Fitting a nanobody to the archaeal protein Arcpr_0226

A protein surface that mixes oily side chains with charged ones sets a binder an awkward chemical problem. Covering the oily parts releases water and usually helps, while covering a charge costs energy unless a partner is waiting for it. The site here, on the UPF0248 protein Arcpr_0226 from Archaeoglobi, is such a mixture, spread over helix, strand and loop.

The target sequence is: MKIKEILDKFKWHPNYDISKVTVVYIDRPKGFSEIRGDEIEKAGYKFLYLKSGLMIPVHRVVEIRYDKEVVWRKGDVEKQV

The starting nanobody is: EVQLVESGGGLVQAGGSLGLSCSASGLVFILYNMGWYRQAPGKQREFVARITDDGRTNYADTVKGRFTISRDNAKNTVYLQMNSLKPEDTAVYYCSSRLSTRPPYWGQGTLVTVSS

In silico complex, binder last:
Amino acid sequence: MKIKEILDKFKWHPNYDISKVTVVYIDRPKGFSEIRGDEIEKAGYKFLYLKSGLMIPVHRVVEIRYDKEVVWRKGDVEKQV
Amino acid sequence: EVQLVESGGGLVQAGGSLGLSCSASGLVFILYNMGWYRQAPGKQREFVARITDDGRTNYADTVKGRFTISRDNAKNTVYLQMNSLKPEDTAVYYCSSRLSTRPPYWGQGTLVTVSS
């Protein structure tokens, strides 16, 4: 599942709260930053567009959490049940 | 902690119908692929049906046309409607959930017995 698809599910699904989403990304060569889902204006396939005006390349995202559950991690592969 | 709890198993006569439910908690359900597996005595656990997070379904050949998997994302529940039951459908039915390449979660199972 693509990062845009995950973030859009949280944004639009009535039983989920986008403010409980944490996105972790590479901010510098050896640094990481976190943003909350409610800081995201729009999720694209190649960029996350923040309300601040910042654009984060999707390929720099390493982890997405909902509350405490890690729901996506770089290197994950979707698999049939 | 993740829990999958199956219900709806029981005794039913051949040709009858039975509906199973699996209630999930402790996971972000809308992202999980859900499935049903079964294990008859002396046999290996076998695939029955699966439904992806976006609603695509797949069935074992032995149940196609008789069984229907569905999900209710508002209730964190997956269902298996079993029609035209045969004695060969007798098994313990297990709910499964899987996110990406991670190991699946399993329920404890519910027994379905189909009598002749």
């Amino acid at each position: 599942m693509k990062i845009k698809e995950i973030l859009d599910k949280f944004k639009w699904h009535p039983n989920y709260d986008i403010s409980k989403v944490t996105v972790v990304y590479i901010d510098r060569p050896k640094g990481f930053s976190e943003i909350r889902g409610d800081e995201i204006e729009k999720a694209g396939y190649k960029f996350l567009y923040l309300k601040s005006g910042l654009m984060i390349p999707v390929h720099r995202v390493v982890e997405i959490r909902y509350d405490k559950e890690v729901v996506w991690r770089k290197g994950d592969v979707e698999k049939q049940v | 902690e993740v829990q999958l709890v199956e219900s709806g198993g029981g005794l039913v006569q051949a040709g009858g119908s039975l509906g199973l439910s699996c209630s999930a908690s402790g996971l972000v359900f809308i992202l999980y692929n859900m499935g049903w597996y079964r294990q008859a005595p002396g046999k290996q656990r076998e695939f029955v049906a699966r439904i992806t997070d976006d609603g695509r379904t797949n069935y074992a050949d032995t149940v196609k046309g008789r069984f229907t998997i569905s999900r209710d994302n508002a209730k964190n529940t997956v269902y298996l409607q079993m029609n035209s039951l045969k004695p060969e459908d007798t098994a313990v039915y297990y709910c499964s959930s899987r996110l990406s390449t991670r190991p699946p979660y399993w329920g404890q199972g519910t027994l379905v017995t189909v009598s002749s």

Every structure and effect on binding below is a prediction model's estimate, and none has been measured. Residues are numbered sequentially along each chain, without an antibody numbering scheme.

In the starting model, the nanobody's first binding loop, CDR1, lies across the target's helical I6, K9 and F10 and its strand residues Y66, E69 and V71. CDR2 supplies a salt bridge from binder D53 to target K9, and CDR3 reaches toward the target's tail around D76 and V77. Each trial makes one change to the parent sequence, meaning the best design so far, and is judged against it.

Trial 1 is T101D, in CDR3, where the threonine rests against target V77. The change ranks better and joins the parent sequence. The aspartate keeps that contact, adds a backbone-to-backbone hydrogen bond with V77 and reaches target K79. It also sits near the like charge of target D76, but the closer fit along the tail seems to outweigh any repulsion.

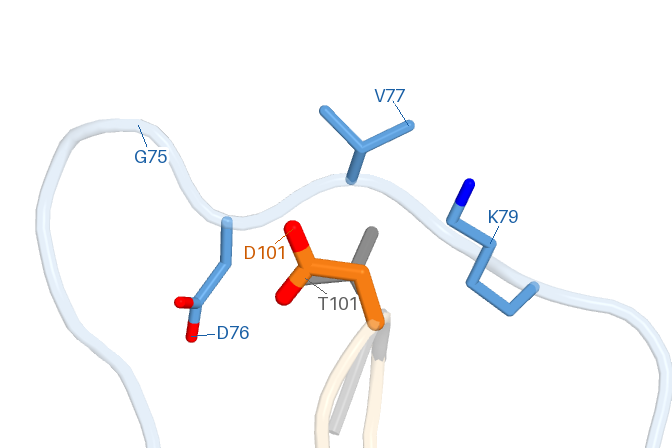
T101D beside target G75, D76, V77 and K79, with the old side chain in gray, the new one in orange and the target's residues in blue. Each close-up shows one of several predicted models, with close polar atoms joined by dashes; only those that persist from model to model count as bonds in the text.

Trial 2 makes the change V28D in CDR1. The valine nestles among target F10, Y16, Y66, E69 and V71, and its backbone hydrogen bonds to E69. Aspartate is predicted to weaken binding greatly, and the model can no longer place the nanobody with confidence. A negative charge probably cannot pay for losing its water in a largely hydrophobic hollow that already has a glutamate beside it.

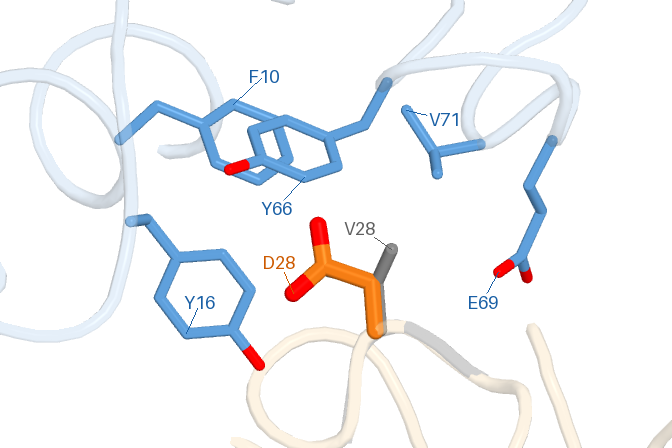
V28D laid onto the earlier design's pose, with target F10, Y16, Y66, E69 and V71.

Trial 3 moves next door with L27I, at a CDR1 leucine that only grazes target E69. The ranking is about the same, so the leucine stays. Isoleucine makes the same faint contact, and elsewhere binder D53 comes near the like charge of target E78. Rearranging a side chain at the rim apparently matters little.

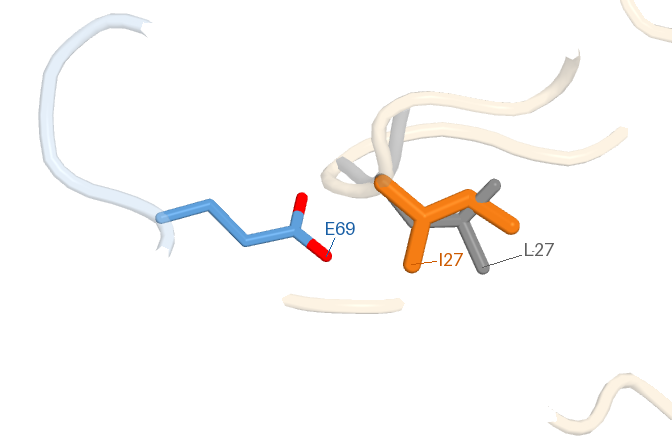
L27I next to target E69.

Trial 4 is S100F, replacing a CDR3 serine that lies against target D76. This comes out far ahead in the prediction and is carried forward. The phenyl ring spreads across target M1, W72, D76, V77 and E78, and binder R102 now leans on target R73. The ring likely fills space the serine left open, covering nonpolar surface where the two ends of the target's chain meet.

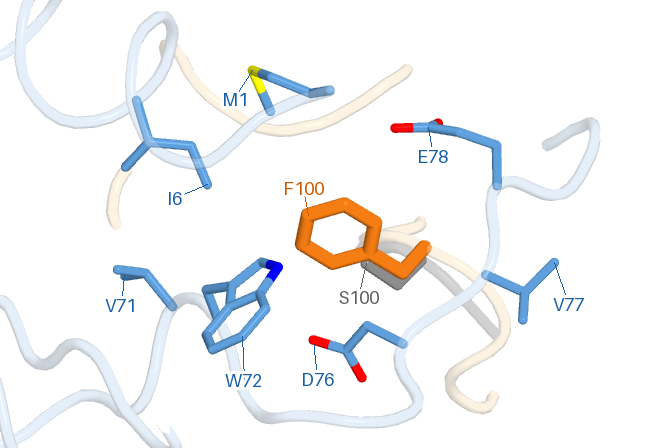
S100F among target M1, I6, V71, W72, D76, V77 and E78.

Trial 5 tries V28G, removing the side chain that sits among target F10, Y16, Y66, E69 and V71. The result is a large predicted loss. The backbone hydrogen bond to E69 survives, but the nanobody shifts. Binder L31 moves onto target Y16, Y66 and E69, while binder I30 leaves target K9 and H13. Since glycine and aspartate both fare badly, the valine's hydrophobic bulk appears to hold CDR1 in register.

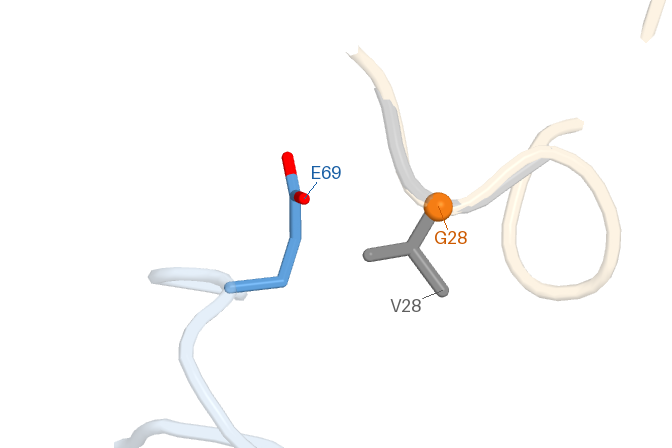
V28G near target E69, with the old binder laid onto the new pose.

In trial 6, G35S adds a small side chain at the end of CDR1, where the glycine just brushes target V81. The prediction is essentially unchanged, and the parent sequence stands. The serine finds no lasting contact with the target. Binder N33 loses touch with target V81, and binder R102 with target R73, which suggests that neither contact counts for much.

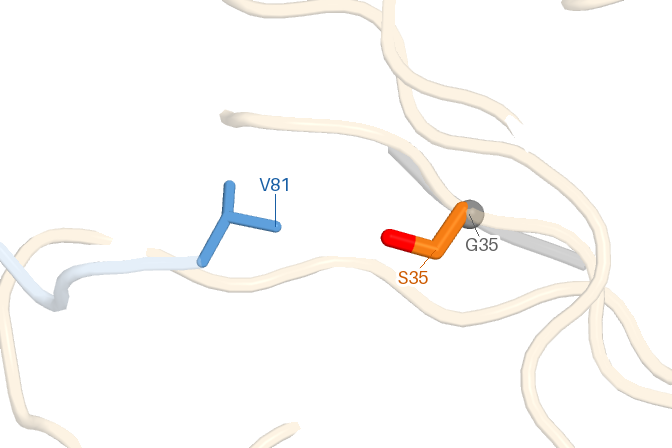
G35S near target V81.

Trial 7 is L31Y, at a CDR1 leucine touching target M1, I6, K9, F10 and V71. Tyrosine is expected to reduce affinity sharply. It touches the same residues and even adds a hydrogen bond to the backbone of I6, although binder F29 loses its backbone bond to target Y16. The contacts alone do not explain so large a drop. The ring may crowd the site, or its hydroxyl may be costly to bury.

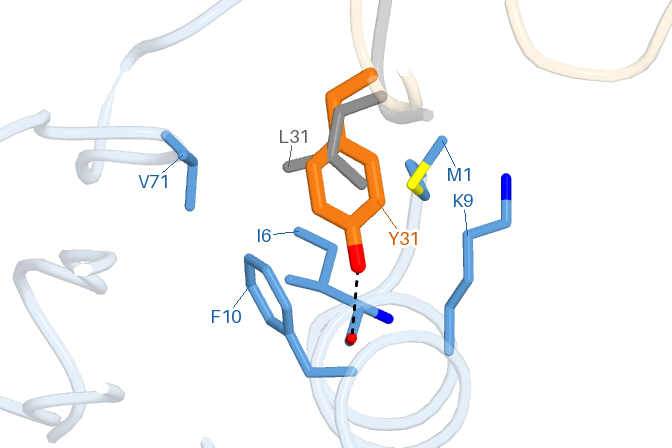
L31Y against target M1, I6, K9, F10 and V71.

Trial 8, F100G, takes away the ring lying across target M1, W72, D76, V77 and E78. It ranks far worse, and phenylalanine stays. Glycine only skims target V77 and K79, and binder L31 and R102 slip off target I6 and R73, respectively. This supports the idea that the ring fills an open space, and it may steady neighboring contacts too.

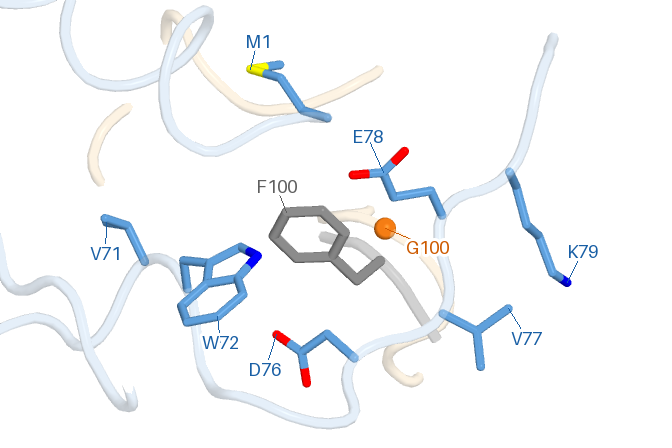
F100G with target M1, V71, W72, D76, V77, E78 and K79.

Trial 9 introduces N33Y in CDR1, where the asparagine meets target V81. It comes out about level and is not kept. The tyrosine makes only glancing contact with target E78 and K79, and binder R102 loses its touch on target R73. An aromatic ring seems to add little when it has no snug surface to lie against.

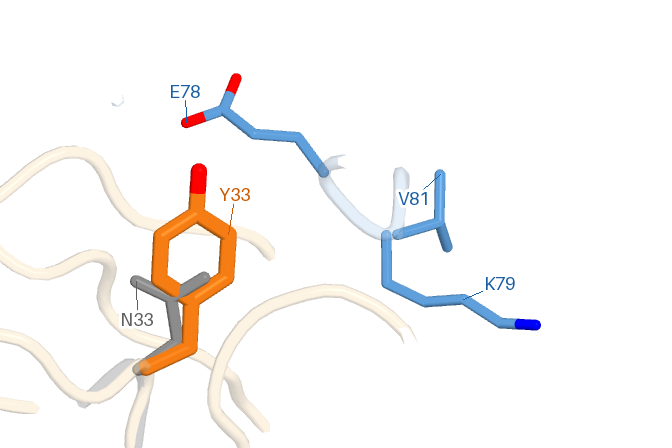
N33Y near target E78, K79 and V81.

Trial 10 is F100Y, adding a hydroxyl to the ring that contacts target M1, W72, D76, V77 and E78. This small addition is predicted to weaken binding substantially. The tyrosine hydrogen bonds to the backbone of target V71 and still meets W72 and D76, but gives up M1, V77 and E78. Accommodating the hydroxyl probably pulls the ring out of its seat, a cost the new hydrogen bond does not repay.

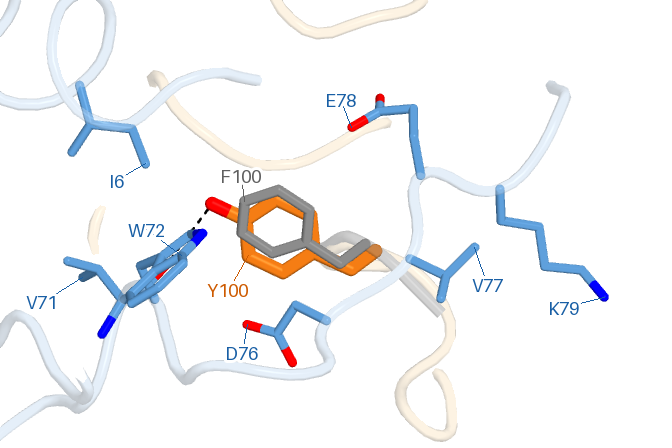
F100Y with target I6, V71, W72, D76, V77, E78 and K79.

Trial 11 makes the change S97M at the base of CDR3, where the serine has no persistent contact with the target. The variant falls far behind in the prediction. Methionine makes no lasting contact either, yet the pose moves. Binder V28 leaves target F10, Y16 and V71, while binder L31 slides onto target Y16 and Y66. The effect looks indirect, perhaps because the longer side chain disturbs how the binding loops sit against each other.

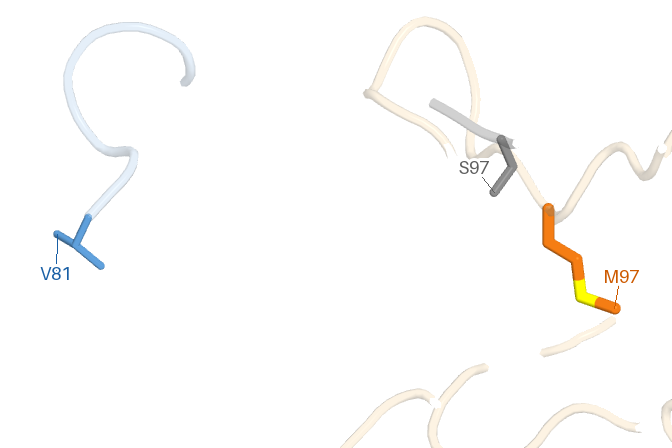
S97M with target V81.

Trial 12 is L99E, at a CDR3 leucine resting on target V71. Expected affinity drops steeply, and the model settles on no reliable arrangement of the complex. Binder V28 and L31 also touch V71, so the leucine belongs to a shared hydrophobic cluster. Glutamate would plausibly break it up by inserting a charge, with target E69 nearby.

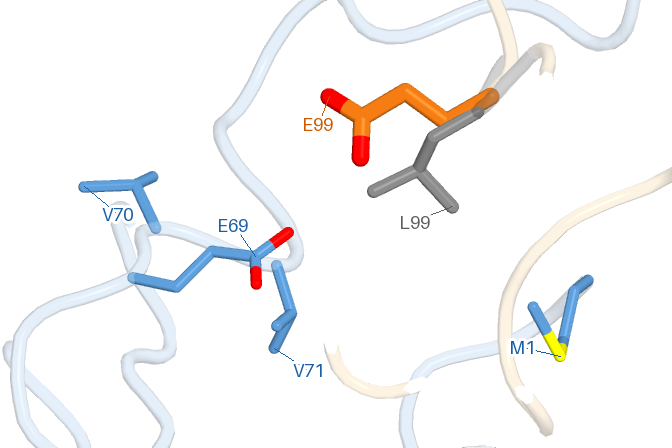
L99E laid onto the earlier design's pose, with target M1, E69, V70 and V71.

Trial 13 repeats L27I, now in a parent sequence containing F100, with the leucine still at the edge of target E69. Again there is no clear predicted difference, and leucine is retained. Isoleucine grazes E69 as before, and binder N33 drifts off target V81. The position seems indifferent to this swap in either background.

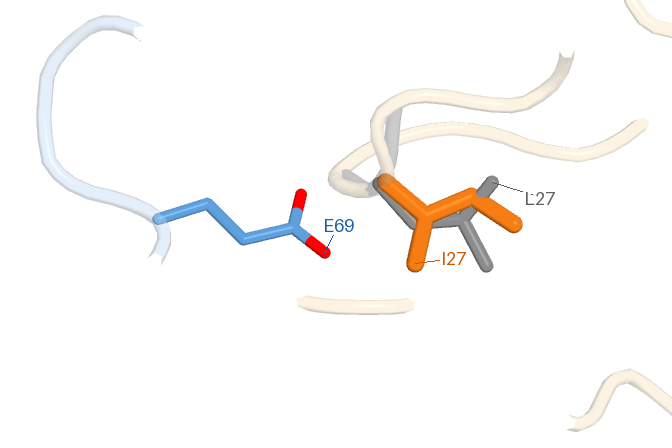
L27I beside target E69.

Trial 14 tries L31V, shortening the side chain that touches target M1, I6, K9, F10 and V71. It is a predicted gain and enters the parent sequence. Valine keeps only M1 and V71, but binder I30 picks up target F10 and binder D53 settles against target K9. A smaller residue may let its neighbors sit closer, which would also fit tyrosine's poor showing. The backbone bond from binder F29 to target Y16 disappears here too, so its loss is unlikely to explain the tyrosine result.

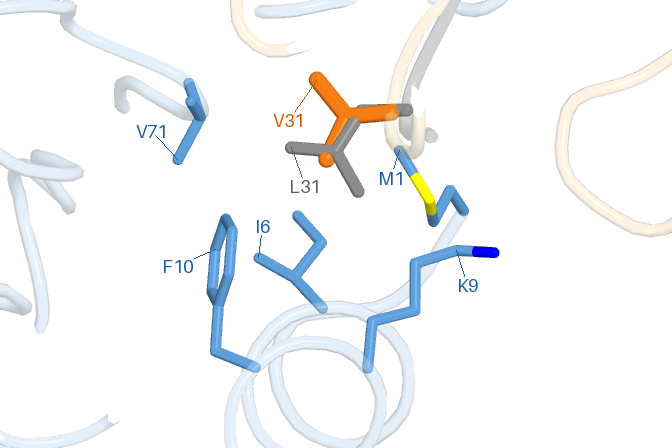
L31V against target M1, I6, K9, F10 and V71.

Trial 15 is R102Y, in CDR3. The arginine forms a salt bridge with target D76, hydrogen bonds to the backbone of target V70 and lies against the like-charged target R73. Tyrosine ranks worse, so arginine stays. The new side chain touches R73 and D76 and hydrogen bonds to D76 and the R73 backbone, while binder F100 gains a backbone bond to target K79. These apparently do not make up for the lost salt bridge and V70 bond, even with the repulsion gone.

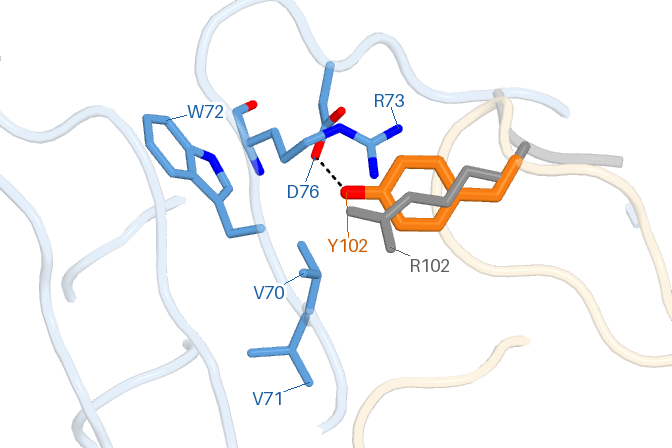
R102Y with target V70, V71, W72, R73 and D76.

Trial 16, F100I, puts a branched hydrophobic side chain in place of the ring spanning target M1, W72, D76, V77 and E78. The prediction puts it far behind. Isoleucine reaches only D76, and contacts elsewhere reshuffle, with binder R50 losing a hydrogen bond to target Q80. Being oily is evidently not enough. With serine, glycine and tyrosine also faring poorly, the site seems to favor a flat, wholly nonpolar ring.

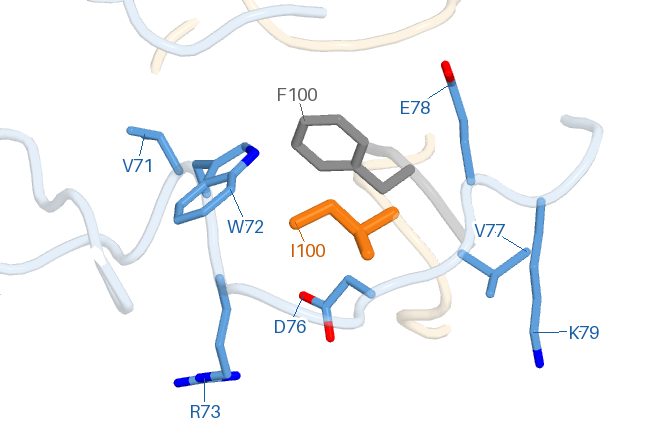
F100I with target V71, W72, R73, D76, V77, E78 and K79.

The best design overall carries T101D, S100F and L31V. It ranks far better than the start, and its interface is predicted with confidence.

Its sequence is: EVQLVESGGGLVQAGGSLGLSCSASGLVFIVYNMGWYRQAPGKQREFVARITDDGRTNYADTVKGRFTISRDNAKNTVYLQMNSLKPEDTAVYYCSSRLFDRPPYWGQGTLVTVSS

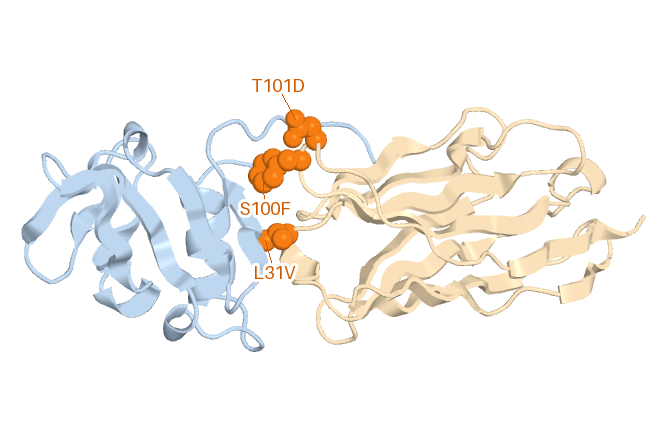
The final complex, with the target in pale blue, the binder in pale orange and the side chains that differ from the start as orange spheres.

The predictions favor a binder that fits two neighboring hydrophobic areas closely. The first, around target F10, Y16, Y66 and V71, takes valine at binder position 28 and leucine at 99, with a compact valine at 31 beside target M1. The second, between target M1, W72 and V77, favors phenylalanine at 100 over every alternative tried. Along the target's tail, the model prefers aspartate at 101, whose backbone pairs with V77, and arginine at 102, which pairs with D76. The best design also has binder I30 on target F10, binder D53 bridging to target K9, and binder Y37, R50 and R98 holding the target's last residues, though no trial changes these.

The predictions argue against negative charge at binder positions 28 and 99, against stripping the side chain from 28 or 100, and against a long residue at 97. They also disfavor tyrosine at 31, 100 and 102, although it makes a new hydrogen bond in each place. The swaps tried at 27, 33 and 35 make little predicted difference, so the size and shape of the side chains at the center of the interface deserve attention first.